# An antibody Fv against a small ubiquitin-related modifier

A glutamine on a short helix, flanked by loops rich in aspartate and glutamate, marks the site addressed here on the small ubiquitin-related modifier (SUMO) of jawed vertebrates. All structures, and the direction of every change in binding, are computed predictions that no measurement has confirmed.

Target sequence: VSICLFQEGVKTENDHINLKVAGQDGSVVQFKIKRHTPLSKLMKAYCERQGLSIRQIRFRFDGQPINETDTPAQLEMEDEDTIDVFQQQTGAPGSFLC

Starting Fv: VH: DVQLQESGPSLVKPSQTLSLTCSVTGDSVNDITLSWIRKFPGNRLEYMGYVSVTGRTRYNPSLKSRISITRDTSKNQYYLDLNSVTTEDTATYYCANRNLDYWGQGTLVTVSA VL: DIVLTQSPATLSVTPGNSVSLSCRASQSISYRLHWYQQKSHESPRLLIKAASQRVSGIPSRFSGSGSGTDFTLSINSVETEDFGMYFCQQDYEGPYTFGGGTKLEIK

The two are predicted to dock like this:
């Protein structure tokens, strides 16, 4: 099942890609996103679907954190590439957050 | 802070392979996506490609048949190999992170018989 | 590939005067245009990211503007330490490309 992050109006070839978001538990959520749309849109949609705060998890592509303004095109992502999700570790009670 | 340092021979003969190392050091050194960029005589810059933390590579199509970028995560070292060089490969070679906001000092490689 | 055309190729200026450097992209690259300074025998130094965002530590006399295809780097009251090469660079899509550079030199 794929979640589309844009309104389908004018169809353009190679204007979008399919990305997988993989959790540490092995779960996968698929998204369809335009190549020049900020990945923050995907990350927010993932958090909303999973009932998570973006502050509670981290997103990585090719082992690097994804910045809010990164786009699939800028990161040179290809169709069916995977974004990995990790829990934010806060340590013992009373640890500094953010 | 993260520091990048290029090393390797300063002179390479035509038709040989140019091989360079980028060493990464710093306080909180994690694996990074490492890019290679070169500056030709005359000040033209060319993005050559990168190797990611997971080993994925992307190469400038102009170099695809000749370039290899690799890494050794146990040593925090990254390598550039450029095959079959000519005098037109004479340039200053830089390593940098993916976003090109941390650069090494550069190393001049001259290709000459 | 996206071509970035910088003009002028050389800009001679007396310290204290202000200058503007141009970078034009062959297609729209939104705001994904970055400016670098490179002095002799040094590595490039990022000045402005995303067209207009000055990097921490960069003097306020540097500013960037533009979007789409036309971008400008402005240096208000040039200082002697500012002479050198200036490059624009795009990361809108790969392969990343650089402009041909503008040499800023003393008049």
């Amino acid at each position: 099942v794929s979640i589309c992050l844009f309104q389908e109006g004018v169809k353009t070839e190679n204007d979008h890609i399919n990305l997988k978001v993989a959790g540490q538990d092995g779960s996968v959520v698929q998204f369809k996103i335009k190549r020049h749309t900020p990945l923050s849109k995907l990350m927010k949609a993932y958090c909303e679907r999973q009932g998570l705060s973006i502050r509670q998890i981290r997103f990585r592509f090719d082992g690097q954190p994804i910045n809010e303004t990164d786009t699939p095109a800028q990161l040179e992502m290809e169709d069916e590439d995977t974004i990995d999700v990790f829990q934010q570790q806060t340590g013992a009670p009373g640890s500094f957050l953010c | 802070d993260v520091q990048l340092q290029e090393s390797g021979p300063s002179l390479v003969k035509p038709s040989q392979t140019l091989s360079l190392t980028c060493s990464v050091t710093g306080d909180s050194v994690n694996d990074i996506t490492l890019s290679w960029i070169r500056k030709f005589p005359g000040n033209r810059l060319e993005y050559m490609g990168y190797v990611s933390v997971t080993g994925r590579t992307r190469y400038n199509p102009s170099l695809k048949s000749r370039i290899s970028i690799t890494r050794d995560t146990s040593k925090n070292q990254y390598y550039l190999d450029l095959n079959s060089v000519t005098t037109e490969d004479t340039a200053t070679y830089y390593c940098a992170n993916r976003n090109l906001d941390y650069w090494g000092q550069g190393t001049l490689v001259t290709v000459s018989a | 590939d996206i071509v970035l055309t910088q003009s002028p190729a050389t800009l001679s200026v007396t310290p204290g005067n202000s200058v503007s450097l141009s970078c034009r992209a062959s297609q729209s690259i939104s705001y994904r245009l970055h400016w670098y300074q490179q002095k002799s025998h040094e590595s490039p130094r990022l000045l402005i990211k995303a067209a207009s965002q000055r990097v921490s530590g960069i003097p306020s006399r540097f500013s960037g503007s533009g979007s789409g295809t036309d971008f400008t780097l402005s240096i208000n009251s040039v200082e002697t330490e500012d002479f050198g090469m200036y490059f624009c660079q795009q990361d809108y899509e790969g392969p990343y490309t650089f402009g041909g550079g503008t040499k800023l030199e003393i008049k």

Binder residues are labelled HC (heavy chain) or LC (light chain), and unlabelled residues belong to the target. Numbering is sequential along each chain and follows no antibody scheme.

In the starting model, the helical glutamine, Gln74, meets LC Arg32, LC Asp91 and LC Tyr96. CDR-H2 covers the loop from Phe61 to Gln64, while HC Arg56 and HC Arg58 form salt bridges with Asp62, Glu78 and Asp81. Each variant is built on, and compared with, the best design so far, called the incumbent.

## LC Arg32→Lys/Gly94→Asp

The predicted effect of LC Arg32→Lys/Gly94→Asp is strongly negative. In the incumbent, LC Arg32 of CDR-L1 hydrogen-bonds to the Thr69 backbone and packs against Gln74, while LC Gly94 of CDR-L3 only grazes Ala73 and Glu76. The variant cannot be placed reliably on the target. An aspartate near Glu76 might be repelled, but this pair alone cannot separate the two mutations.

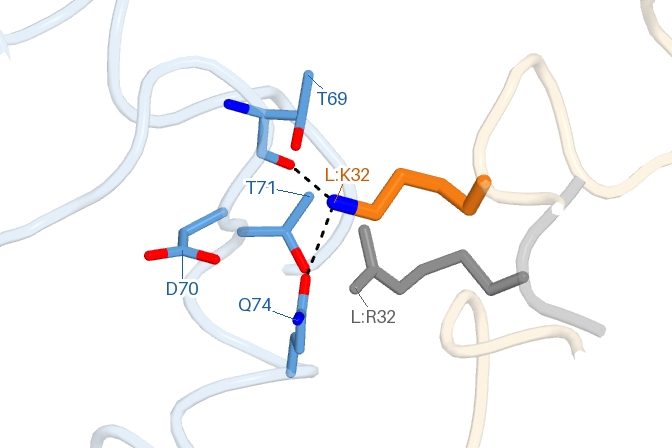
LC Arg32→Lys beside Thr69, Asp70, Thr71 and Gln74, with the old side chain gray, the new one orange and target residues blue. Each close-up shows one of several predicted models, with close polar atoms joined by dashes; the text counts only contacts that most of the models share.

## LC Gly94→His

On its own, LC Gly94→His has a large negative predicted effect. An imidazole ring replaces a residue with no side chain at the edge of Ala73 and Glu76, and no dependable binding geometry emerges. The glycine's faint contacts do not explain so large a loss.

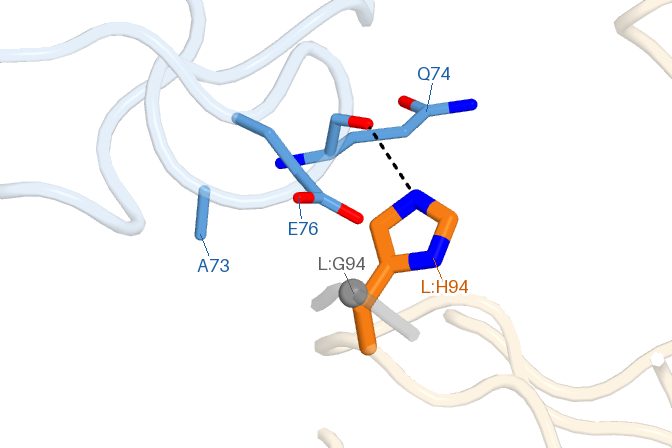
LC Gly94→His with Ala73, Gln74 and Glu76.

## HC Tyr50→Gly/Arg98→His and LC Gly94→Asp

Combining HC Tyr50→Gly/Arg98→His with LC Gly94→Asp is strongly negative in prediction. HC Tyr50 lightly touches Asp62, Leu75 and Glu76, and HC Arg98 of CDR-H3 rests on Leu75 and hydrogen-bonds to its backbone. The variant, whose placement is uncertain, removes an aromatic ring and shifts the charge toward negative opposite an acidic surface. Either could contribute.

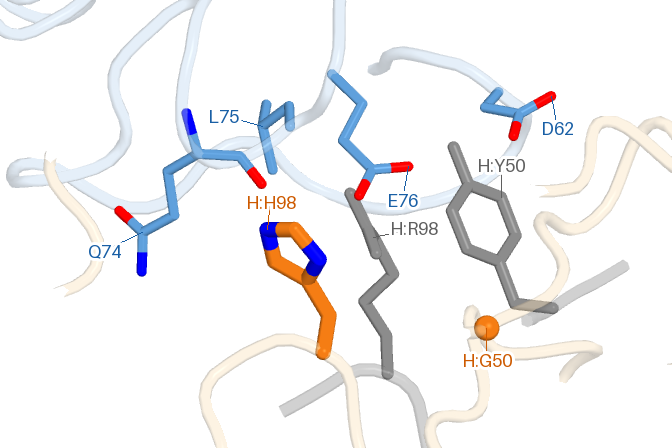
HC Arg98→His and HC Tyr50→Gly near Asp62, Gln74, Leu75 and Glu76.

## LC Arg32→Lys

For LC Arg32→Lys alone, the predicted effect is positive. Lysine preserves the hydrogen bond to the Thr69 backbone and the packing on Gln74, and adds hydrogen bonds to both residues. LC Asp91 also gains a hydrogen bond to Gln74, although LC Glu93 loses its salt bridge with Arg35. The compact ammonium group may fit this polar niche better than a broad guanidinium.

This variant becomes the incumbent. It also suggests that LC Asp94 was the liability in the first variant.

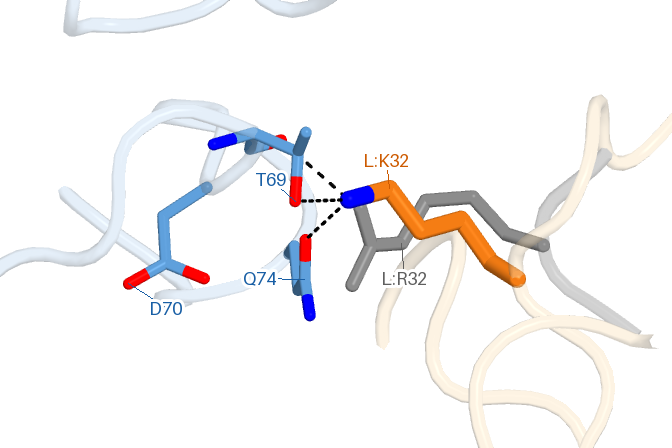
LC Arg32→Lys among Thr69, Asp70 and Gln74.

## LC Gly94→Tyr

LC Gly94→Tyr carries a large negative predicted effect. Where glycine brushes Ala73 and Glu76, tyrosine yields no credible complex. Since tyrosine is neutral, charge repulsion cannot be the whole story at this position. The loop may accommodate a side chain poorly in its present surroundings.

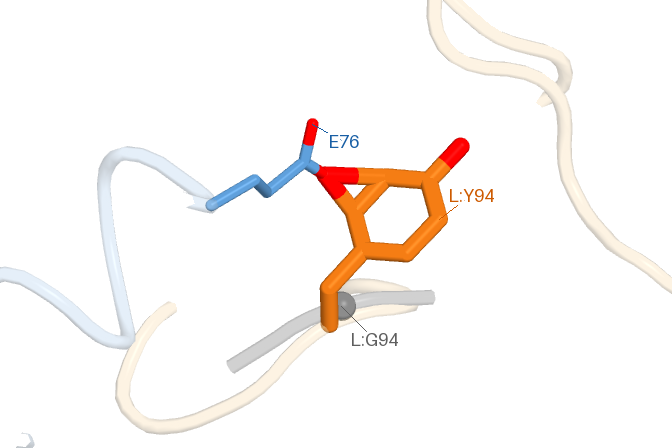
LC Gly94→Tyr next to Glu76.

## HC Thr54→Pro/Arg56→His and LC Tyr92→Phe

The prediction for HC Thr54→Pro/Arg56→His with LC Tyr92→Phe is sharply negative. In the incumbent, HC Thr54 hydrogen-bonds to Asp62, HC Arg56 forms a salt bridge with Asp81, and LC Tyr92 both packs on His36 and hydrogen-bonds to it. The mutations remove two hydroxyls and a dependable positive charge. With no trustworthy model of the new complex, their shares of the loss remain unknown.

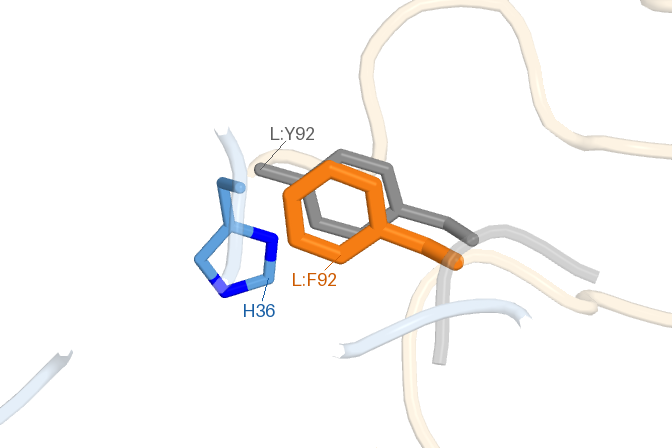
LC Tyr92→Phe beside His36.

## HC Arg98→Pro and LC Asp91→Leu

Together, HC Arg98→Pro and LC Asp91→Leu have a strongly negative predicted effect. HC Arg98 makes only glancing contact with Gln74, Leu75 and Glu76 in this incumbent, whereas LC Asp91 packs against Gln74 and hydrogen-bonds to it. The variant's position is unresolved. Leucine offers the glutamine amide no polar side-chain partner, and proline may distort the short CDR-H3.

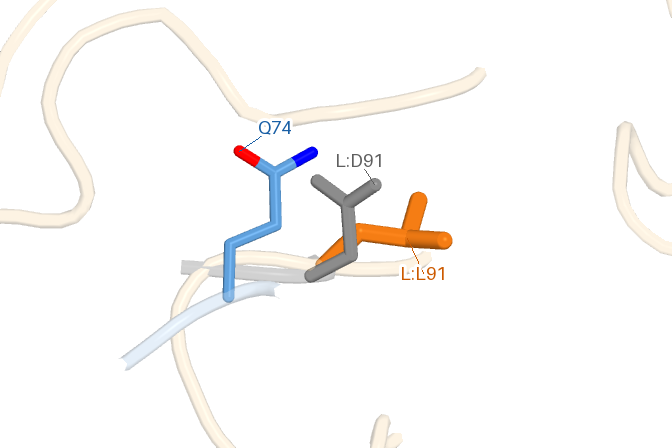
LC Asp91→Leu beside Gln74, superimposed on the earlier design's pose.

## HC Val53→Pro and LC Asp91→Asn

HC Val53→Pro paired with LC Asp91→Asn has a positive predicted effect. The valine packs on Gly63, and proline extends that contact to Gln64, which also gains a backbone hydrogen bond from HC Asp31. LC Asn91 still packs on Gln74 but gives up the aspartate's hydrogen bond. Gln74 further loses its packing with LC Lys32 and a backbone hydrogen bond with LC Tyr92.

Proline may steady the CDR-H2 turn, and asparagine removes a negative charge facing an acidic target. Neither effect is isolated, and both mutations pass into the new incumbent.

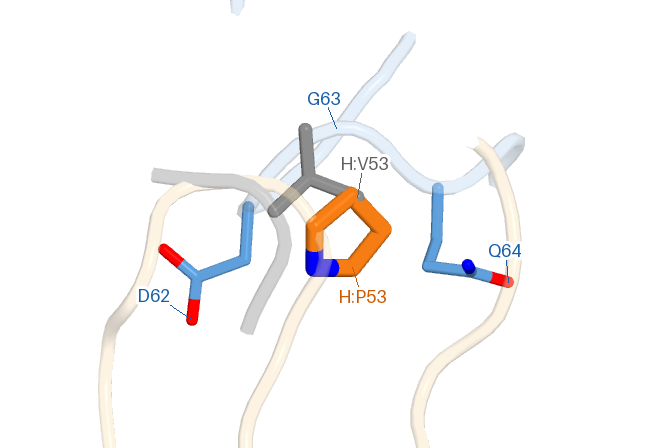
HC Val53→Pro against Asp62, Gly63 and Gln64.

## HC Thr54→Ser and LC Gly94→His

With HC Thr54→Ser and LC Gly94→His, the predicted effect is large and negative. HC Thr54 packs on Asp62 and hydrogen-bonds to it, and serine keeps the hydroxyl but lacks the methyl group. LC Gly94 again has only marginal contacts. No reliable complex results, and because the histidine was unfavorable by itself earlier, serine cannot be singled out.

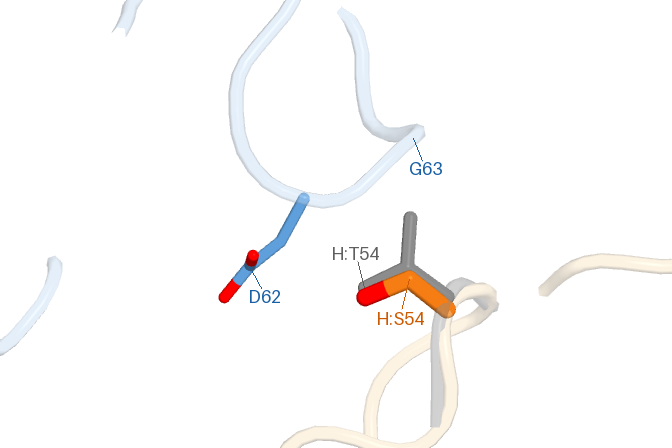
HC Thr54→Ser near Asp62 and Gly63, overlaid on the earlier design's pose.

## HC Pro53→Gln/Arg56→Val

The double mutation HC Pro53→Gln/Arg56→Val is predicted to have a strongly negative effect. HC Pro53 lies against Gly63 and Gln64, and HC Arg56 now forms salt bridges with Asp62, Glu78 and Asp81. Valine has neither the reach nor the charge for that role, and glutamine relaxes the backbone constraint. Both could account for the lack of a well-defined complex.

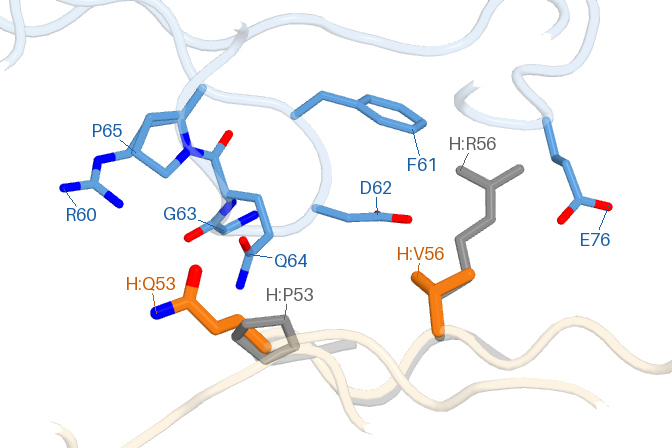
HC Arg56→Val and HC Pro53→Gln with Arg60 through Pro65 and Glu76, overlaid on the earlier design's pose.

## HC Thr54→Ser and LC Gln53→Glu/Gly94→His

Joining HC Thr54→Ser to LC Gln53→Glu/Gly94→His gives a heavily negative predicted effect. LC Gln53, in CDR-L2, has no persistent contact with the target. Making it acidic does not rescue the other two mutations, which alter the residues facing Asp62 and Glu76, and the placement stays uncertain.

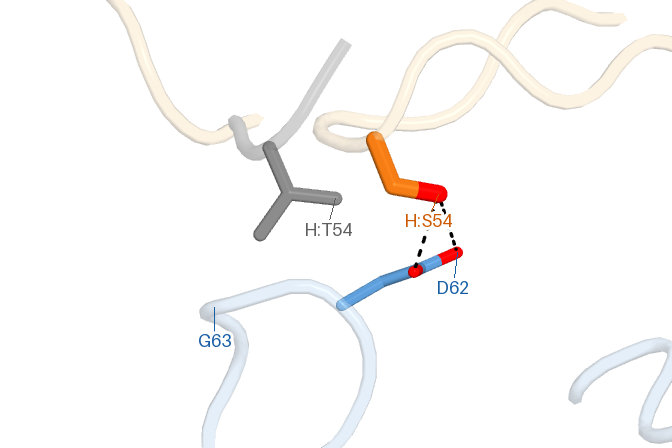
HC Thr54→Ser with Asp62 and Gly63.

## HC Thr54→Ile/Arg56→Phe/Arg58→Gly

The predicted effect of HC Thr54→Ile/Arg56→Phe/Arg58→Gly is negative by a wide margin. These side chains supply much of the polar contact of CDR-H2: the threonine's hydrogen bond to Asp62, the salt bridges of HC Arg56, and the bonds from HC Arg58 to Glu78 and the Glu76 backbone. The variant finds no convincing binding mode, plausibly because hydrophobic residues and glycine leave the carboxylates without partners.

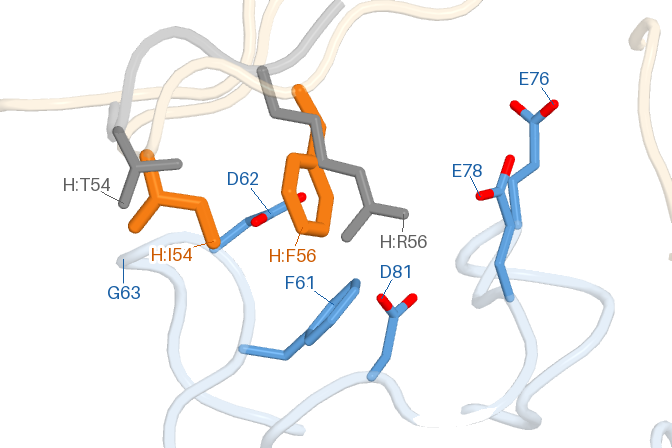
HC Arg56→Phe and HC Thr54→Ile facing Phe61, Asp62, Gly63, Glu76, Glu78 and Asp81, superimposed on the earlier design's pose.

## HC Thr33→His/Ser52→Ala and LC Lys32→His

For HC Thr33→His/Ser52→Ala with LC Lys32→His, the prediction is strongly negative. HC His33 retains the threonine's packing on Gln64 but not its hydrogen bond, and the HC Asp31 bond to Gln64 also disappears. HC Ala52 packs on Asp62 as serine did. LC His32 hydrogen-bonds to Gln74 and packs on it, but loses the lysine's bond to the Thr69 backbone, while LC Asn91 trades packing on Gln74 for a hydrogen bond. The weakened polar contact with Gln64 and Thr69 is a likely cause.

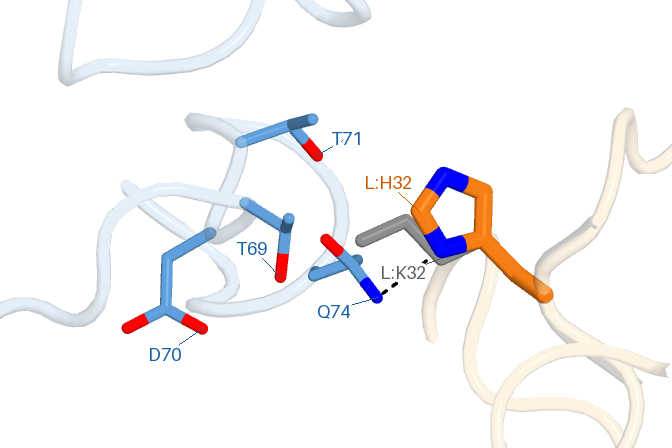
LC Lys32→His beside Thr69, Asp70, Thr71 and Gln74.

## HC Arg56→Lys/Arg98→Trp

HC Arg56→Lys/Arg98→Trp produces a large negative predicted effect. HC Lys56 keeps the salt bridge with Asp62 but loses those with Glu78 and Asp81. HC Trp98 packs on Leu75 like the arginine, without its charge. The hydrogen bonds from HC Thr54 to Asp62 and from HC Asp31 to Gln64 vanish, as does the packing of HC Pro53 on Gln64. A guanidinium may span several carboxylates better than lysine can, though tryptophan could be equally responsible.

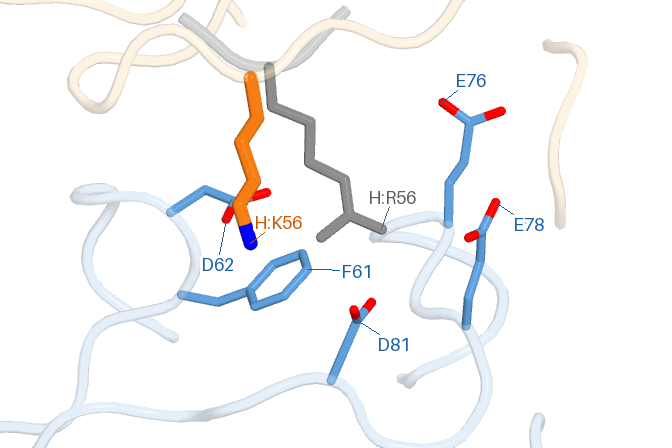
HC Arg56→Lys with Phe61, Asp62, Glu76, Glu78 and Asp81.

## HC Thr57→Ala and LC Ser30→Glu/Gly94→His

When HC Thr57→Ala accompanies LC Ser30→Glu/Gly94→His, the predicted effect is positive. HC position 57 makes no lasting target contact before or after, and LC Glu30 just reaches His36, which serine did not steadily contact. LC His94 goes well beyond the glycine, hydrogen-bonding to the Gln74 backbone and packing on Gln74 and Glu76.

Elsewhere, HC Tyr50 gains a hydrogen bond to Glu76, and HC Ser52 exchanges packing on Asp62 for a hydrogen bond to it and packing on Gln64. The HC Asp31 bond to Gln64 and the HC Arg56 salt bridge with Asp81 are lost.

The same histidine appeared in three unfavorable variants, so its value seems to depend on context. The contacts do not reveal how its companions help, and all three mutations are carried forward.

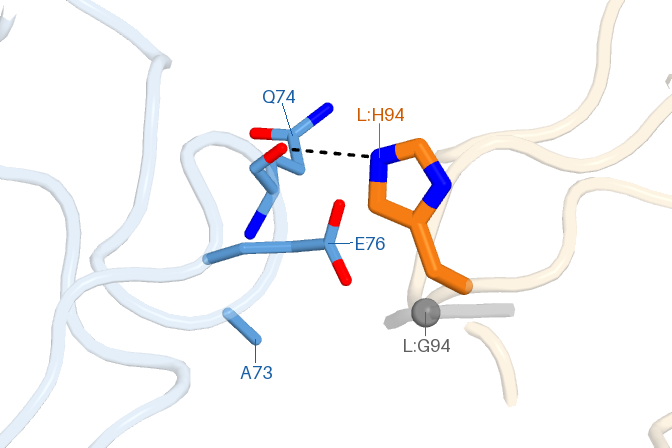
LC Gly94→His among Ala73, Gln74 and Glu76.

## The resulting design

This last variant is the best overall, with a confidently modelled interface and predicted binding far better than at the start. It carries HC Val53→Pro/Thr57→Ala and LC Ser30→Glu/Arg32→Lys/Asp91→Asn/Gly94→His.

Final Fv: VH: DVQLQESGPSLVKPSQTLSLTCSVTGDSVNDITLSWIRKFPGNRLEYMGYVSPTGRARYNPSLKSRISITRDTSKNQYYLDLNSVTTEDTATYYCANRNLDYWGQGTLVTVSA VL: DIVLTQSPATLSVTPGNSVSLSCRASQSIEYKLHWYQQKSHESPRLLIKAASQRVSGIPSRFSGSGSGTDFTLSINSVETEDFGMYFCQQNYEHPYTFGGGTKLEIK

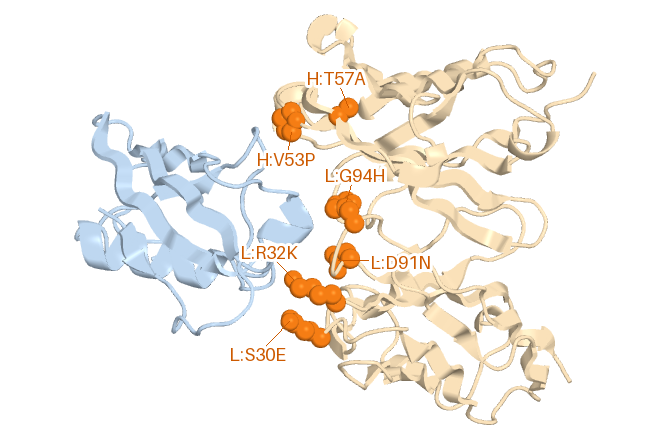
The final complex, with the target pale blue, the binder pale orange and side chains that differ from the start as orange spheres.

## What the target asks of a binder

The predictions favor polar partners around Gln74. Lysine at LC 32, the only improvement isolated by a single mutation, links that glutamine to the Thr69 backbone. Asparagine at LC 91 and histidine at LC 94 add backbone hydrogen bonds, although the histidine is favored only alongside HC Ala57 and LC Glu30. At the edge, LC Tyr92 and LC Glu93 meet His36.

On the acidic loops, the models favor hydroxyls and arginines. HC Ser52, HC Thr54 and HC Arg56 converge on Asp62, HC Tyr50 and HC Arg58 engage Glu76, and the latter also pairs with Glu78. HC Pro53 covers Gly63 and Gln64, and HC Thr33 hydrogen-bonds to Gln64. HC Arg98, whose contacts shift between models, ends up reaching Gln64, Pro65 and Asp70.

The predictions disfavor aspartate or tyrosine at LC 94, and combinations that strip hydrogen-bonding groups from the interface. Every variant replacing HC Thr54, Arg56, Arg58 or Arg98 fares much worse in prediction, though always with other mutations present, so retaining these residues is the cautious choice.